# Side-chain replacements in an antibody Fv against a Bradyrhizobium DUF6894 protein

A phenylalanine on one strand of the target, a DUF6894 domain-containing protein from Bradyrhizobium, lies where two heavy-chain loops of an antibody Fv meet. The site extends from it to a neighbouring helix and an acidic loop. Every structure and binding outcome described here is computed, not measured.

Target sequence: MTRYFFDIQSGRDCFADEEGLELPNQKAAEIEAMQTLLGIARDSILGDQRPDMSVEVRSATERLFCAALVYRTPGTRQ

Starting Fv: VH: EVQLVESGGGLVQPGRSLRLSCTASGFTFSWFAMDWVRQAPGKGLEWVAEINTPFDDYHTEYAESVKGRFTISRDDSKSIVYLQMNSLRTEDTALYYCTRHNTPVFFHGASREMAVWGKGTTVTVSS VL: DIQMTQSPSSVSASVGDRVTITCRASQSISDYLNWYQQKPGKAPKLLIYKASNLHSGVPSRFSGSGSGTDFTLTISSLQPEDFASYFCQQSYTYPWTFGGGTKVEME

The two are predicted to dock like this:
Amino acid sequence: MTRYFFDIQSGRDCFADEEGLELPNQKAAEIEAMQTLLGIARDSILGDQRPDMSVEVRSATERLFCAALVYRTPGTRQ
Amino acid sequence: EVQLVESGGGLVQPGRSLRLSCTASGFTFSWFAMDWVRQAPGKGLEWVAEINTPFDDYHTEYAESVKGRFTISRDDSKSIVYLQMNSLRTEDTALYYCTRHNTPVFFHGASREMAVWGKGTTVTVSS
Amino acid sequence: DIQMTQSPSSVSASVGDRVTITCRASQSISDYLNWYQQKPGKAPKLLIYKASNLHSGVPSRFSGSGSGTDFTLTISSLQPEDFASYFCQQSYTYPWTFGGGTKVEME
Repeated sequence: MTRYFFDIQSGRDCFADEEGLELPNQKAAEIEAMQTLLGIARDSILGDQRPDMSVEVRSATERLFCAALVYRTPGTRQ
Repeated sequence: EVQLVESGGGLVQPGRSLRLSCTASGFTFSWFAMDWVRQAPGKGLEWVAEINTPFDDYHTEYAESVKGRFTISRDDSKSIVYLQMNSLRTEDTALYYCTRHNTPVFFHGASREMAVWGKGTTVTVSS
Repeated sequence: DIQMTQSPSSVSASVGDRVTITCRASQSISDYLNWYQQKPGKAPKLLIYKASNLHSGVPSRFSGSGSGTDFTLTISSLQPEDFASYFCQQSYTYPWTFGGGTKVEME
């Protein structure tokens, strides 16, 4: 069991996870990050904005990975 | 820093109305469900009402003791939660706390614990 | 509604004592049980969530256990700042309900 922290960003909105979750391994943390990202994405579908969204996962000592959702249309790569 | 500041408490007669406000700061307000919890003098804690986020169409829940008399609402543009209290009774006398859940409503795996509390605002209902 | 029966209603204890507080739900609430500490004149403070998880900044002398209907809060070695009232609360289903509280006071 390792404690994983899930920091959330959606455009300018953010949540820094200070509590974390005890999970058996990094695969469990990946599943949790994807479920959280899907939750944020469901909320954003109801609005007019399409912000970039991310869940950055860290342990107590290091950054581990980031799950992100990016919406782009042709011609907006500038 | 995360803060909740309640206001609008006071002394009122039975049958009258009062509106409480809770001003929130330091977090993304529209991501969190918000609750009111009250504590009568020398008594325990009693949950009063909850309002969810725009994602859940601002779903509300009430304690049976206040249903039909109290209305919880929120203004996400101002980061304010309200409690409209109508037809007040002496047993509504209490310190009213505004509370925030520990995590955003879309965060999986957390129970609906109340991690952030204001200092409360006092409502006294007496003749 | 889920009734939360908390016992004892009060405990007289000394610094260094082990204190155990119990909370019983009228039906299964899985592990959706939270514990709060309240000092006189202050707002409640979250200690334990989901039966056994320490909230950030809570000393390790606090621990929670249980699932289903029976839950326990333990203070392994009471400190002077731990004299307070303690409340359990279920977050399984509306309405959220609190136990009646346990006052831990100096012997």

Binder residues carry the prefix H: (heavy chain) or L: (light chain), and target residues carry none. Numbering runs sequentially along each chain and follows no antibody scheme. Each mutant is made from, and compared with, the best design so far.

## H:F106H

In the starting design, H:F106 of CDR-H3 rests against strand residue I8 and helix residues T36, G39 and I40. The call for histidine here is that predicted binding is down. The mutant cannot be placed reliably on the target. A polar imidazole probably suits this largely nonpolar patch less well than a phenyl ring.

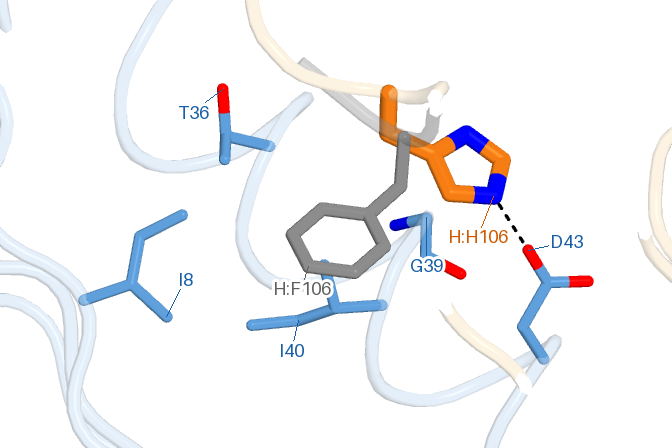
H:F106H, with the old side chain in gray, the new one in orange and target residues I8, T36, G39, I40 and D43 in blue. Dashes in these pictures mark polar contacts in a single prediction; the text goes by what most predictions agree on, which may be fewer bonds.

## H:W31R

H:W31 of CDR-H1 covers strand residues I8, S10, D13, C14 and F15. Under replacement by arginine, predicted affinity goes down. No dependable binding geometry emerges. Although D13 offers an opposite charge, a flexible cation is presumably a poor substitute for the broad indole face.

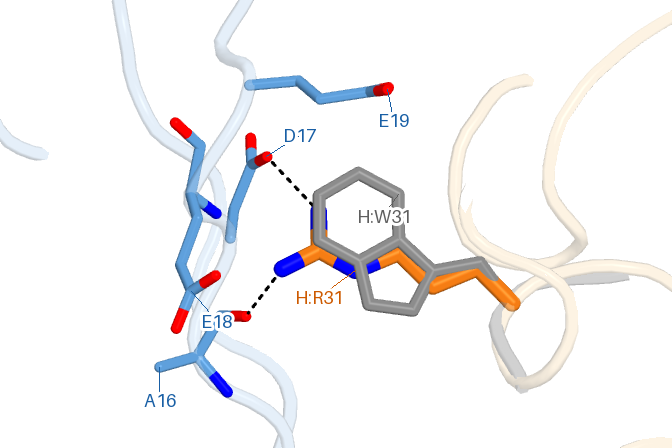
H:W31R near target residues A16, D17, E18 and E19, with the old binder laid onto the new pose.

## H:F106I

Isoleucine replaces the ring that touches I8, T36, G39 and I40. If this replacement is made, binding is expected to be poorer. The new contacts are uncertain, but hydrophobicity alone seems insufficient. Glycine leaves a flat spot on a helix, and a phenyl ring may lie over G39 better than a branched chain can.

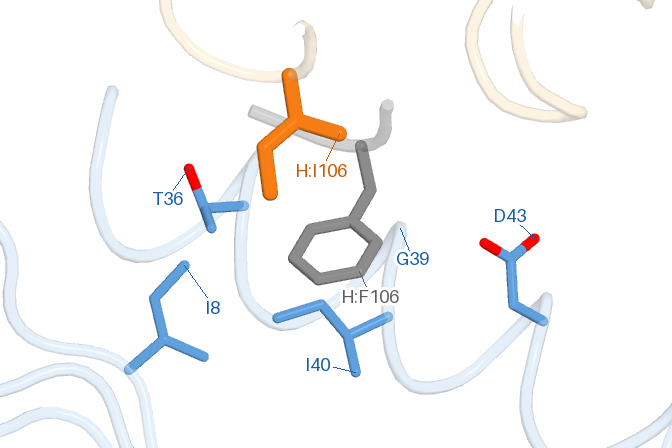
H:F106I beside target residues I8, T36, G39, I40 and D43.

## H:T103L + L:H55Y

H:T103 of CDR-H3 only grazes F15, while L:H55 of CDR-L2 touches and hydrogen-bonds to E19 in the acidic loop. For this pair, computed binding is down. The arrangement of the complex is unresolved. Either larger side chain could crowd its surroundings, and their effects cannot be separated.

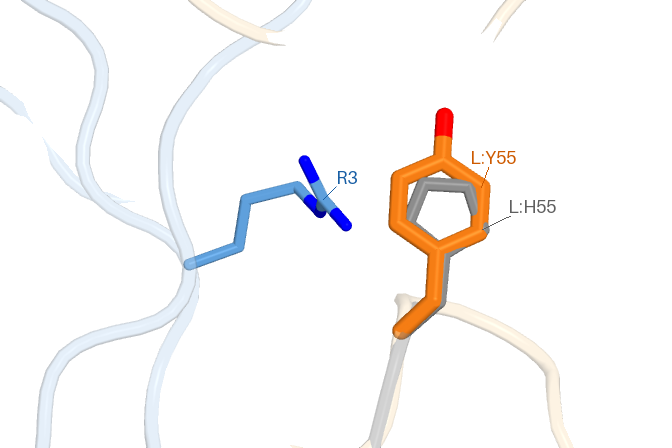
L:H55Y near target residue R3, with the old binder superimposed on the new pose.

## H:T103V + H:P104L

Both replacements lie in CDR-H3, where H:P104 sits against F15 and H:T103 brushes it. Under the two together, modelled affinity falls. Neither new side chain can be located with confidence. Losing proline may loosen the loop, although loss of the threonine hydroxyl could also matter.

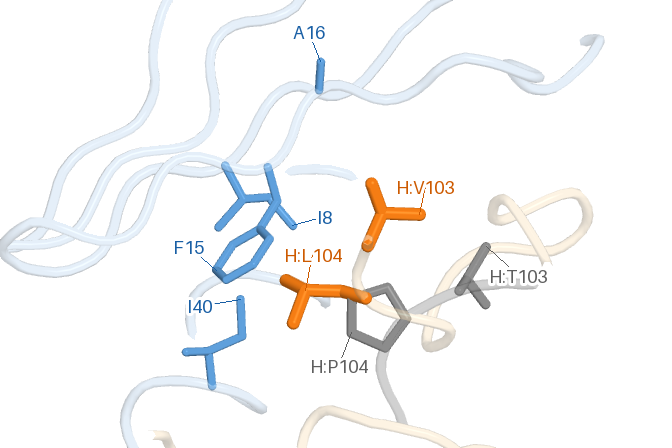
H:T103V + H:P104L with target residues I8, F15, A16 and I40.

## H:H108N

H:H108 of CDR-H3 lies against helix residues E32 and Q35 and hydrogen-bonds to both, with its backbone also bonding to E32. If asparagine takes its place, binding is predicted to be poorer. The model gives no trustworthy contacts. Asparagine can form hydrogen bonds, but it may lack the reach and shape of the imidazole.

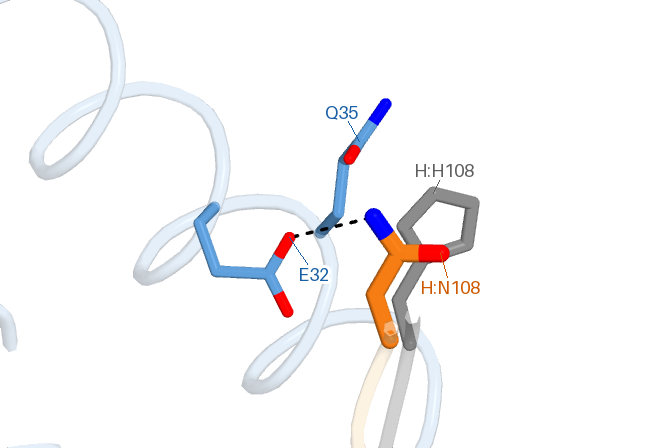
H:H108N beside target residues E32 and Q35.

## H:P54R

H:P54 of CDR-H2 has no consistent contact with the target. The prediction for arginine is that binding is up by a large margin. H:R54 forms a salt bridge with D43, hydrogen-bonds to its backbone and lies against L46 and G47. The long, positive side chain probably supplies an anchor on the helix that proline cannot.

Nearby, H:F55 gains contact with G39 and a backbone hydrogen bond to R42, and H:F106 exchanges I8 for D43. H:T28 loses its bond to the C14 backbone. This mutant becomes the best design so far, and H:P54R is carried forward.

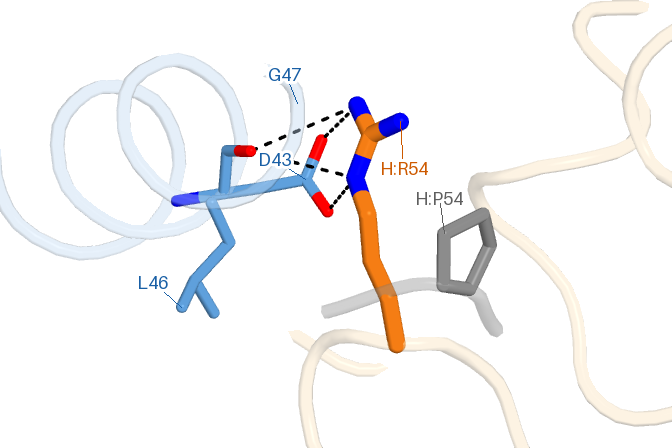
H:P54R with target residues D43, L46 and G47.

## H:F107D + L:H55Q

In the design carrying H:R54, H:F107 of CDR-H3 contacts F6, I8, F15, D17 and T36, and L:H55 hydrogen-bonds to E19. Under these replacements, predicted affinity drops sharply. No reliable complex is obtained. Burying aspartate among nonpolar residues and beside D17 is a plausible cause, but the light-chain change may contribute.

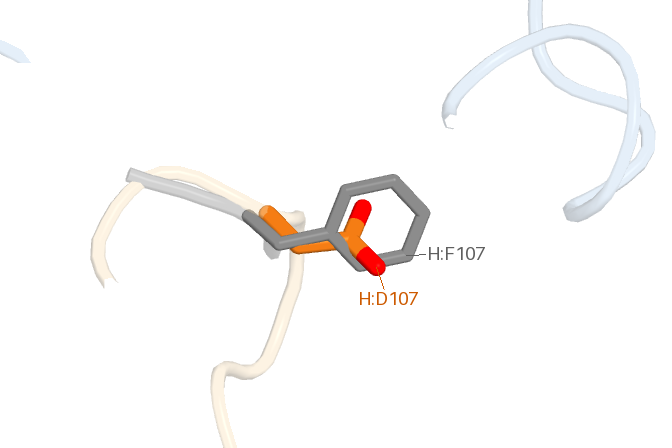
H:F107D with the old binder laid onto the new pose and no target residue close enough to be drawn.

## H:T28K + H:F107H

H:T28 of CDR-H1 touches D13, and H:F107 occupies the pocket formed by F6, I8, F15, D17 and T36. If both replacements are made, binding is expected to be much poorer.

H:K28 makes a salt bridge with D13, and H:H107 hydrogen-bonds to D17 and the F6 backbone but no longer reaches I8, F15 or T36. Elsewhere, H:W31 loses C14, H:R54 loses G47 and H:F55 loses its bond to R42. The added polar interactions apparently fail to repay the lost packing, though neither replacement is tested alone.

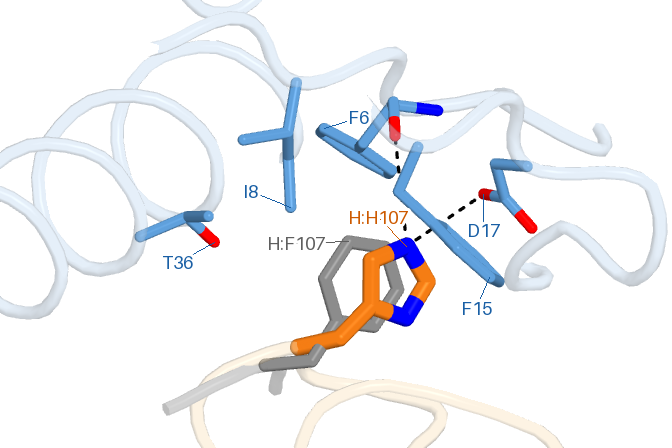
H:F107H among target residues F6, I8, F15, D17 and T36.

## H:F32M + H:P104Y

H:F32 of CDR-H1 and H:P104 of CDR-H3 both press against F15. The call for this pair is that predicted binding is far down. The binding mode is uncertain. A flexible methionine, a bulky tyrosine or both may spoil the fit around the target ring.

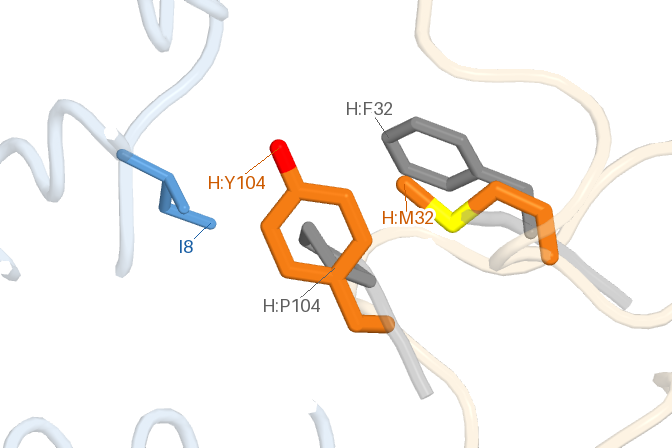
H:F32M + H:P104Y near target residue I8, with the old binder superimposed on the new pose.

## H:H108L

In the best design so far, H:H108 touches L21 and E32 and hydrogen-bonds to the latter. Under replacement by leucine, computed affinity falls steeply. The mutant has no well-defined placement. Leucine might suit L21, but its side chain offers E32 no hydrogen bond, which probably matters more.

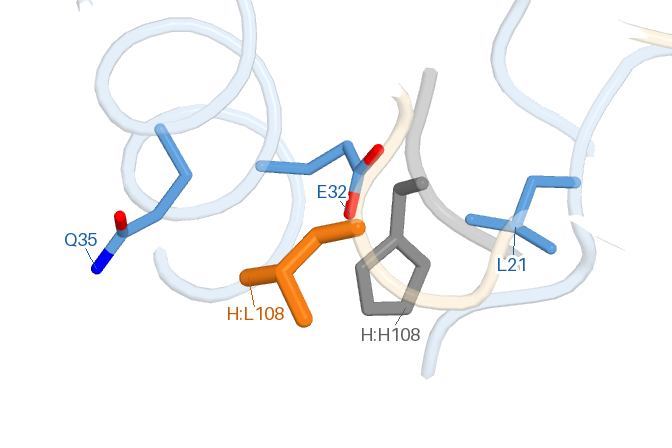
H:H108L beside target residues L21, E32 and Q35.

## H:W31L + H:F55N

H:W31 spans I8, S10, D13, C14 and F15 and here also hydrogen-bonds to D43. H:F55 of CDR-H2 lies along G39, R42 and D43, with its backbone bonded to R42. If both are replaced, binding is predicted to be far poorer. The new contacts cannot be assigned. Loss of the indole is a reasonable suspect given H:W31R, but this pair does not isolate it.

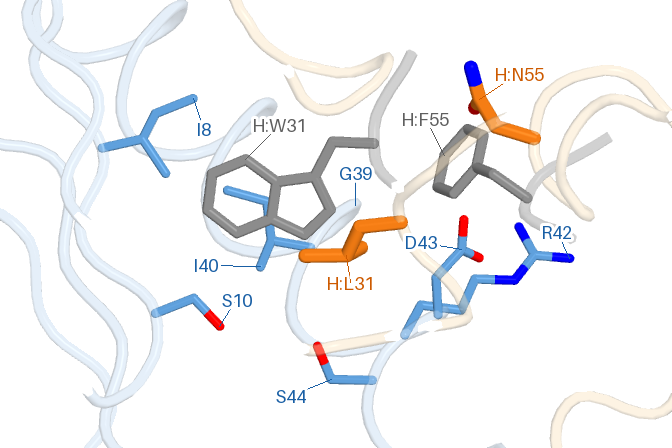
H:W31L + H:F55N with target residues including I8, S10, G39, R42 and D43.

## H:H108P

Proline replaces the histidine that contacts L21 and hydrogen-bonds to E32. For this mutant, modelled binding is down substantially. H:P108 touches E32 and T36 without a hydrogen bond, as expected of a residue with no donor in its side chain or backbone. H:R54 also loses G47, and H:F55 loses G39 and its bond to R42, suggesting that the disturbance spreads along the helix.

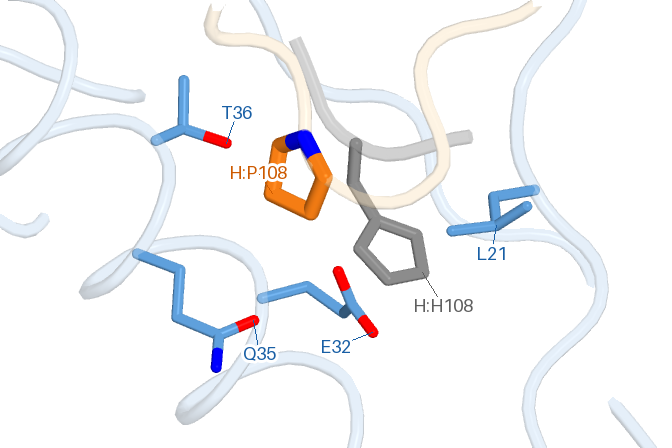
H:H108P with target residues L21, E32, Q35 and T36.

## H:F32N

The ring of H:F32 leans on F15. Under replacement by asparagine, predicted affinity goes down greatly. Although no dependable structure results, a small polar amide is unlikely to reproduce the contact between aromatic rings. This single replacement suggests that H:F32 matters in its own right.

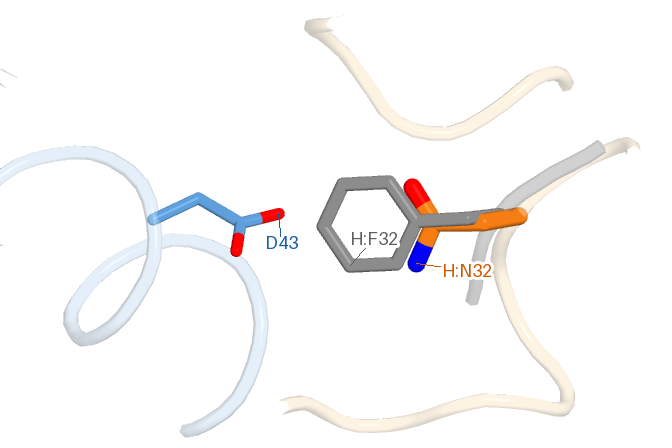
H:F32N near target residue D43, with the old binder laid onto the new pose.

## H:F55S + H:F106H

Both phenylalanines face the helix, H:F55 at G39, R42 and D43, and H:F106 at G39, I40 and D43. If these replacements are made, binding is expected to be much weaker.

The H:S55 backbone hydrogen-bonds to D43, while H:H106 contacts T36, G39 and I40 and bonds to T36 through its backbone. H:R54 loses its salt bridge and hydrogen bond to D43, along with its G47 contact. Disruption of this anchor may account for much of the decline.

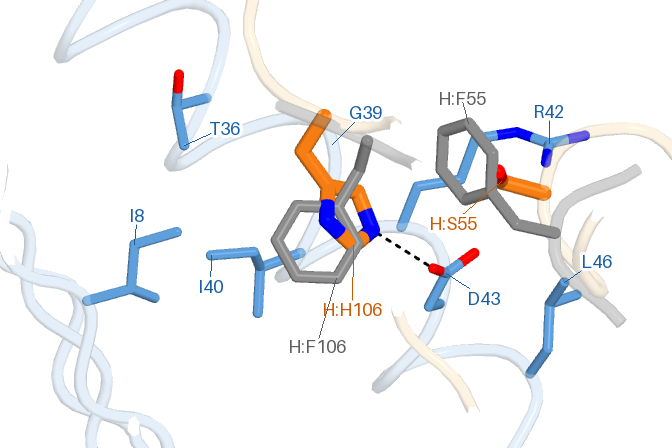
H:F55S + H:F106H with target residues including T36, G39, I40, R42 and D43.

## H:F55S

Serine alone replaces the ring lying along G39, R42 and D43. Here the call is that predicted binding is up. H:S55 keeps the backbone bond to R42 and adds a hydrogen bond to D43. H:R54 settles against D43, H:N102 bonds to E19, H:F106 trades D43 for I8, and H:F107 loses F6.

A small hydroxyl side chain may suit this charged stretch better than a phenyl ring. The comparison also implicates H:F106H, alone or in combination, in the preceding decline. H:F55S joins H:P54R in the best design so far.

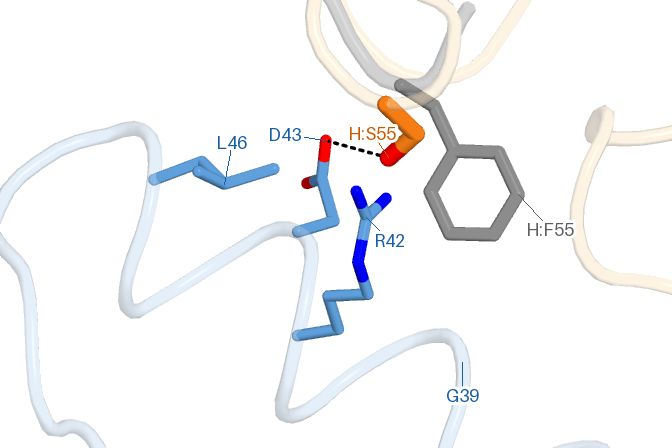
H:F55S beside target residues G39, R42, D43 and L46.

## H:N52L + H:F107I

H:N52 of CDR-H2 makes no persistent target contact, while H:F107 now touches I8, F15, D17 and T36. Under this pair, predicted affinity goes up. H:I107 fits among F6, I8, F15 and L21, a wholly nonpolar set. H:T103 reaches E19, and H:F106 gains a backbone bond to T36 while exchanging I8 for D43. H:S55 loses its bond to D43, and H:H108 stays bonded to E32 without lying against it.

A branched aliphatic chain plausibly matches the pocket better. H:L52 also lacks steady target contact, but an indirect contribution cannot be excluded. Both replacements are carried forward.

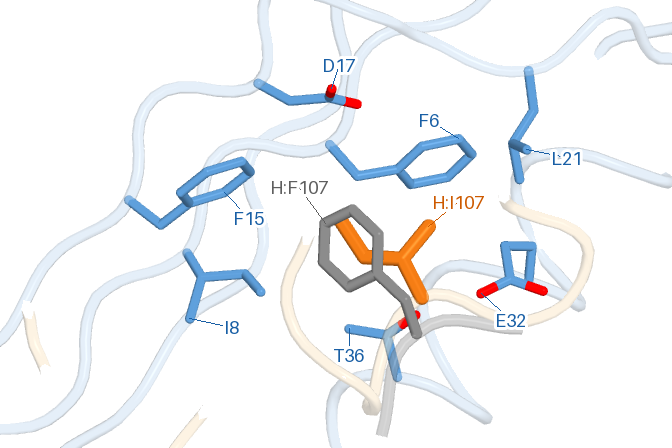
H:F107I among target residues F6, I8, F15, D17, L21, E32 and T36.

## H:S55Q + H:H108M

The H:S55 backbone bonds to R42, and H:H108 touches Q35 while bonding to E32 through side chain and backbone. If both are replaced, binding is predicted to be poorer. H:Q55 rests against G39 and D43 without the R42 bond, and H:M108 retains only the backbone bond to E32. Lost hydrogen bonding at either position could be responsible, and neither replacement is kept.

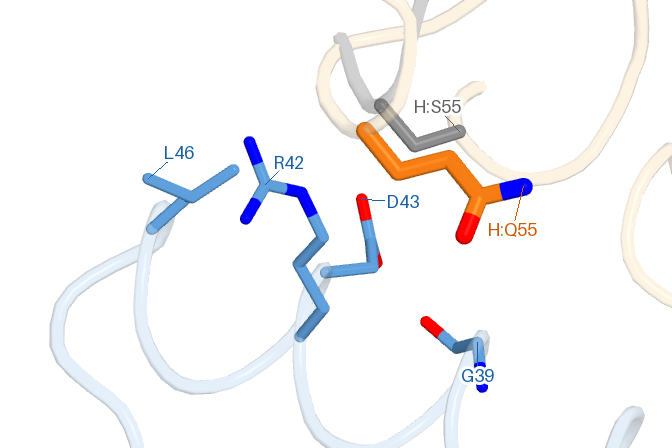
H:S55Q beside target residues G39, R42, D43 and L46.

## H:N52L + H:P54R + H:F55S + H:F107I

The best design overall carries these four replacements. It is predicted to bind far better than the starting Fv, and its interface is modelled with confidence.

Final Fv: VH: EVQLVESGGGLVQPGRSLRLSCTASGFTFSWFAMDWVRQAPGKGLEWVAEILTRSDDYHTEYAESVKGRFTISRDDSKSIVYLQMNSLRTEDTALYYCTRHNTPVFIHGASREMAVWGKGTTVTVSS VL: DIQMTQSPSSVSASVGDRVTITCRASQSISDYLNWYQQKPGKAPKLLIYKASNLHSGVPSRFSGSGSGTDFTLTISSLQPEDFASYFCQQSYTYPWTFGGGTKVEME

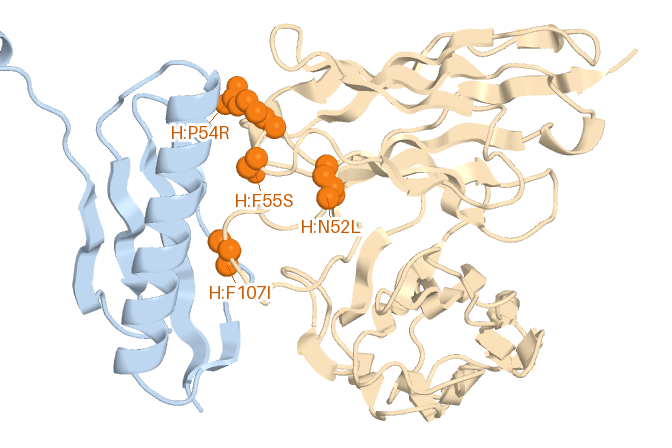
The whole final complex, with the target in pale blue, the binder in pale orange and side chains that differ from the start as orange spheres.

## What the predictions favor against this target

The predictions favor a nonpolar centre with specific shapes. Tryptophan at H:31 covers the strands, while phenylalanine at H:32 and proline at H:104 flank F15. Phenylalanine at H:106 lies over G39 and I40 and is preferred to both isoleucine and histidine. H:107 appears to need a hydrophobic side chain for the pocket of F6, I8, F15 and L21. Isoleucine serves there in the best design, although every replacement at that position is paired with another.

Along the helix, the favored partners are polar: arginine at H:54 for D43, which gives the largest predicted gain, a small serine at H:55 beside R42, and histidine at H:108 for E32. At the rim, H:N102 and L:Y49 hydrogen-bond to E19, L:S56 to E18, and L:Y49 and L:N53 to R3. These rim positions are untested, as is H:E113, whose negative charge lies close to that of E19.

The predictions argue against placing polar or charged side chains in the nonpolar centre, removing the rings around F15, or exchanging H:H108 for asparagine or a nonpolar residue. New hydrogen bonds and salt bridges are not expected to help when they come at the cost of central packing or the arginine's hold on D43.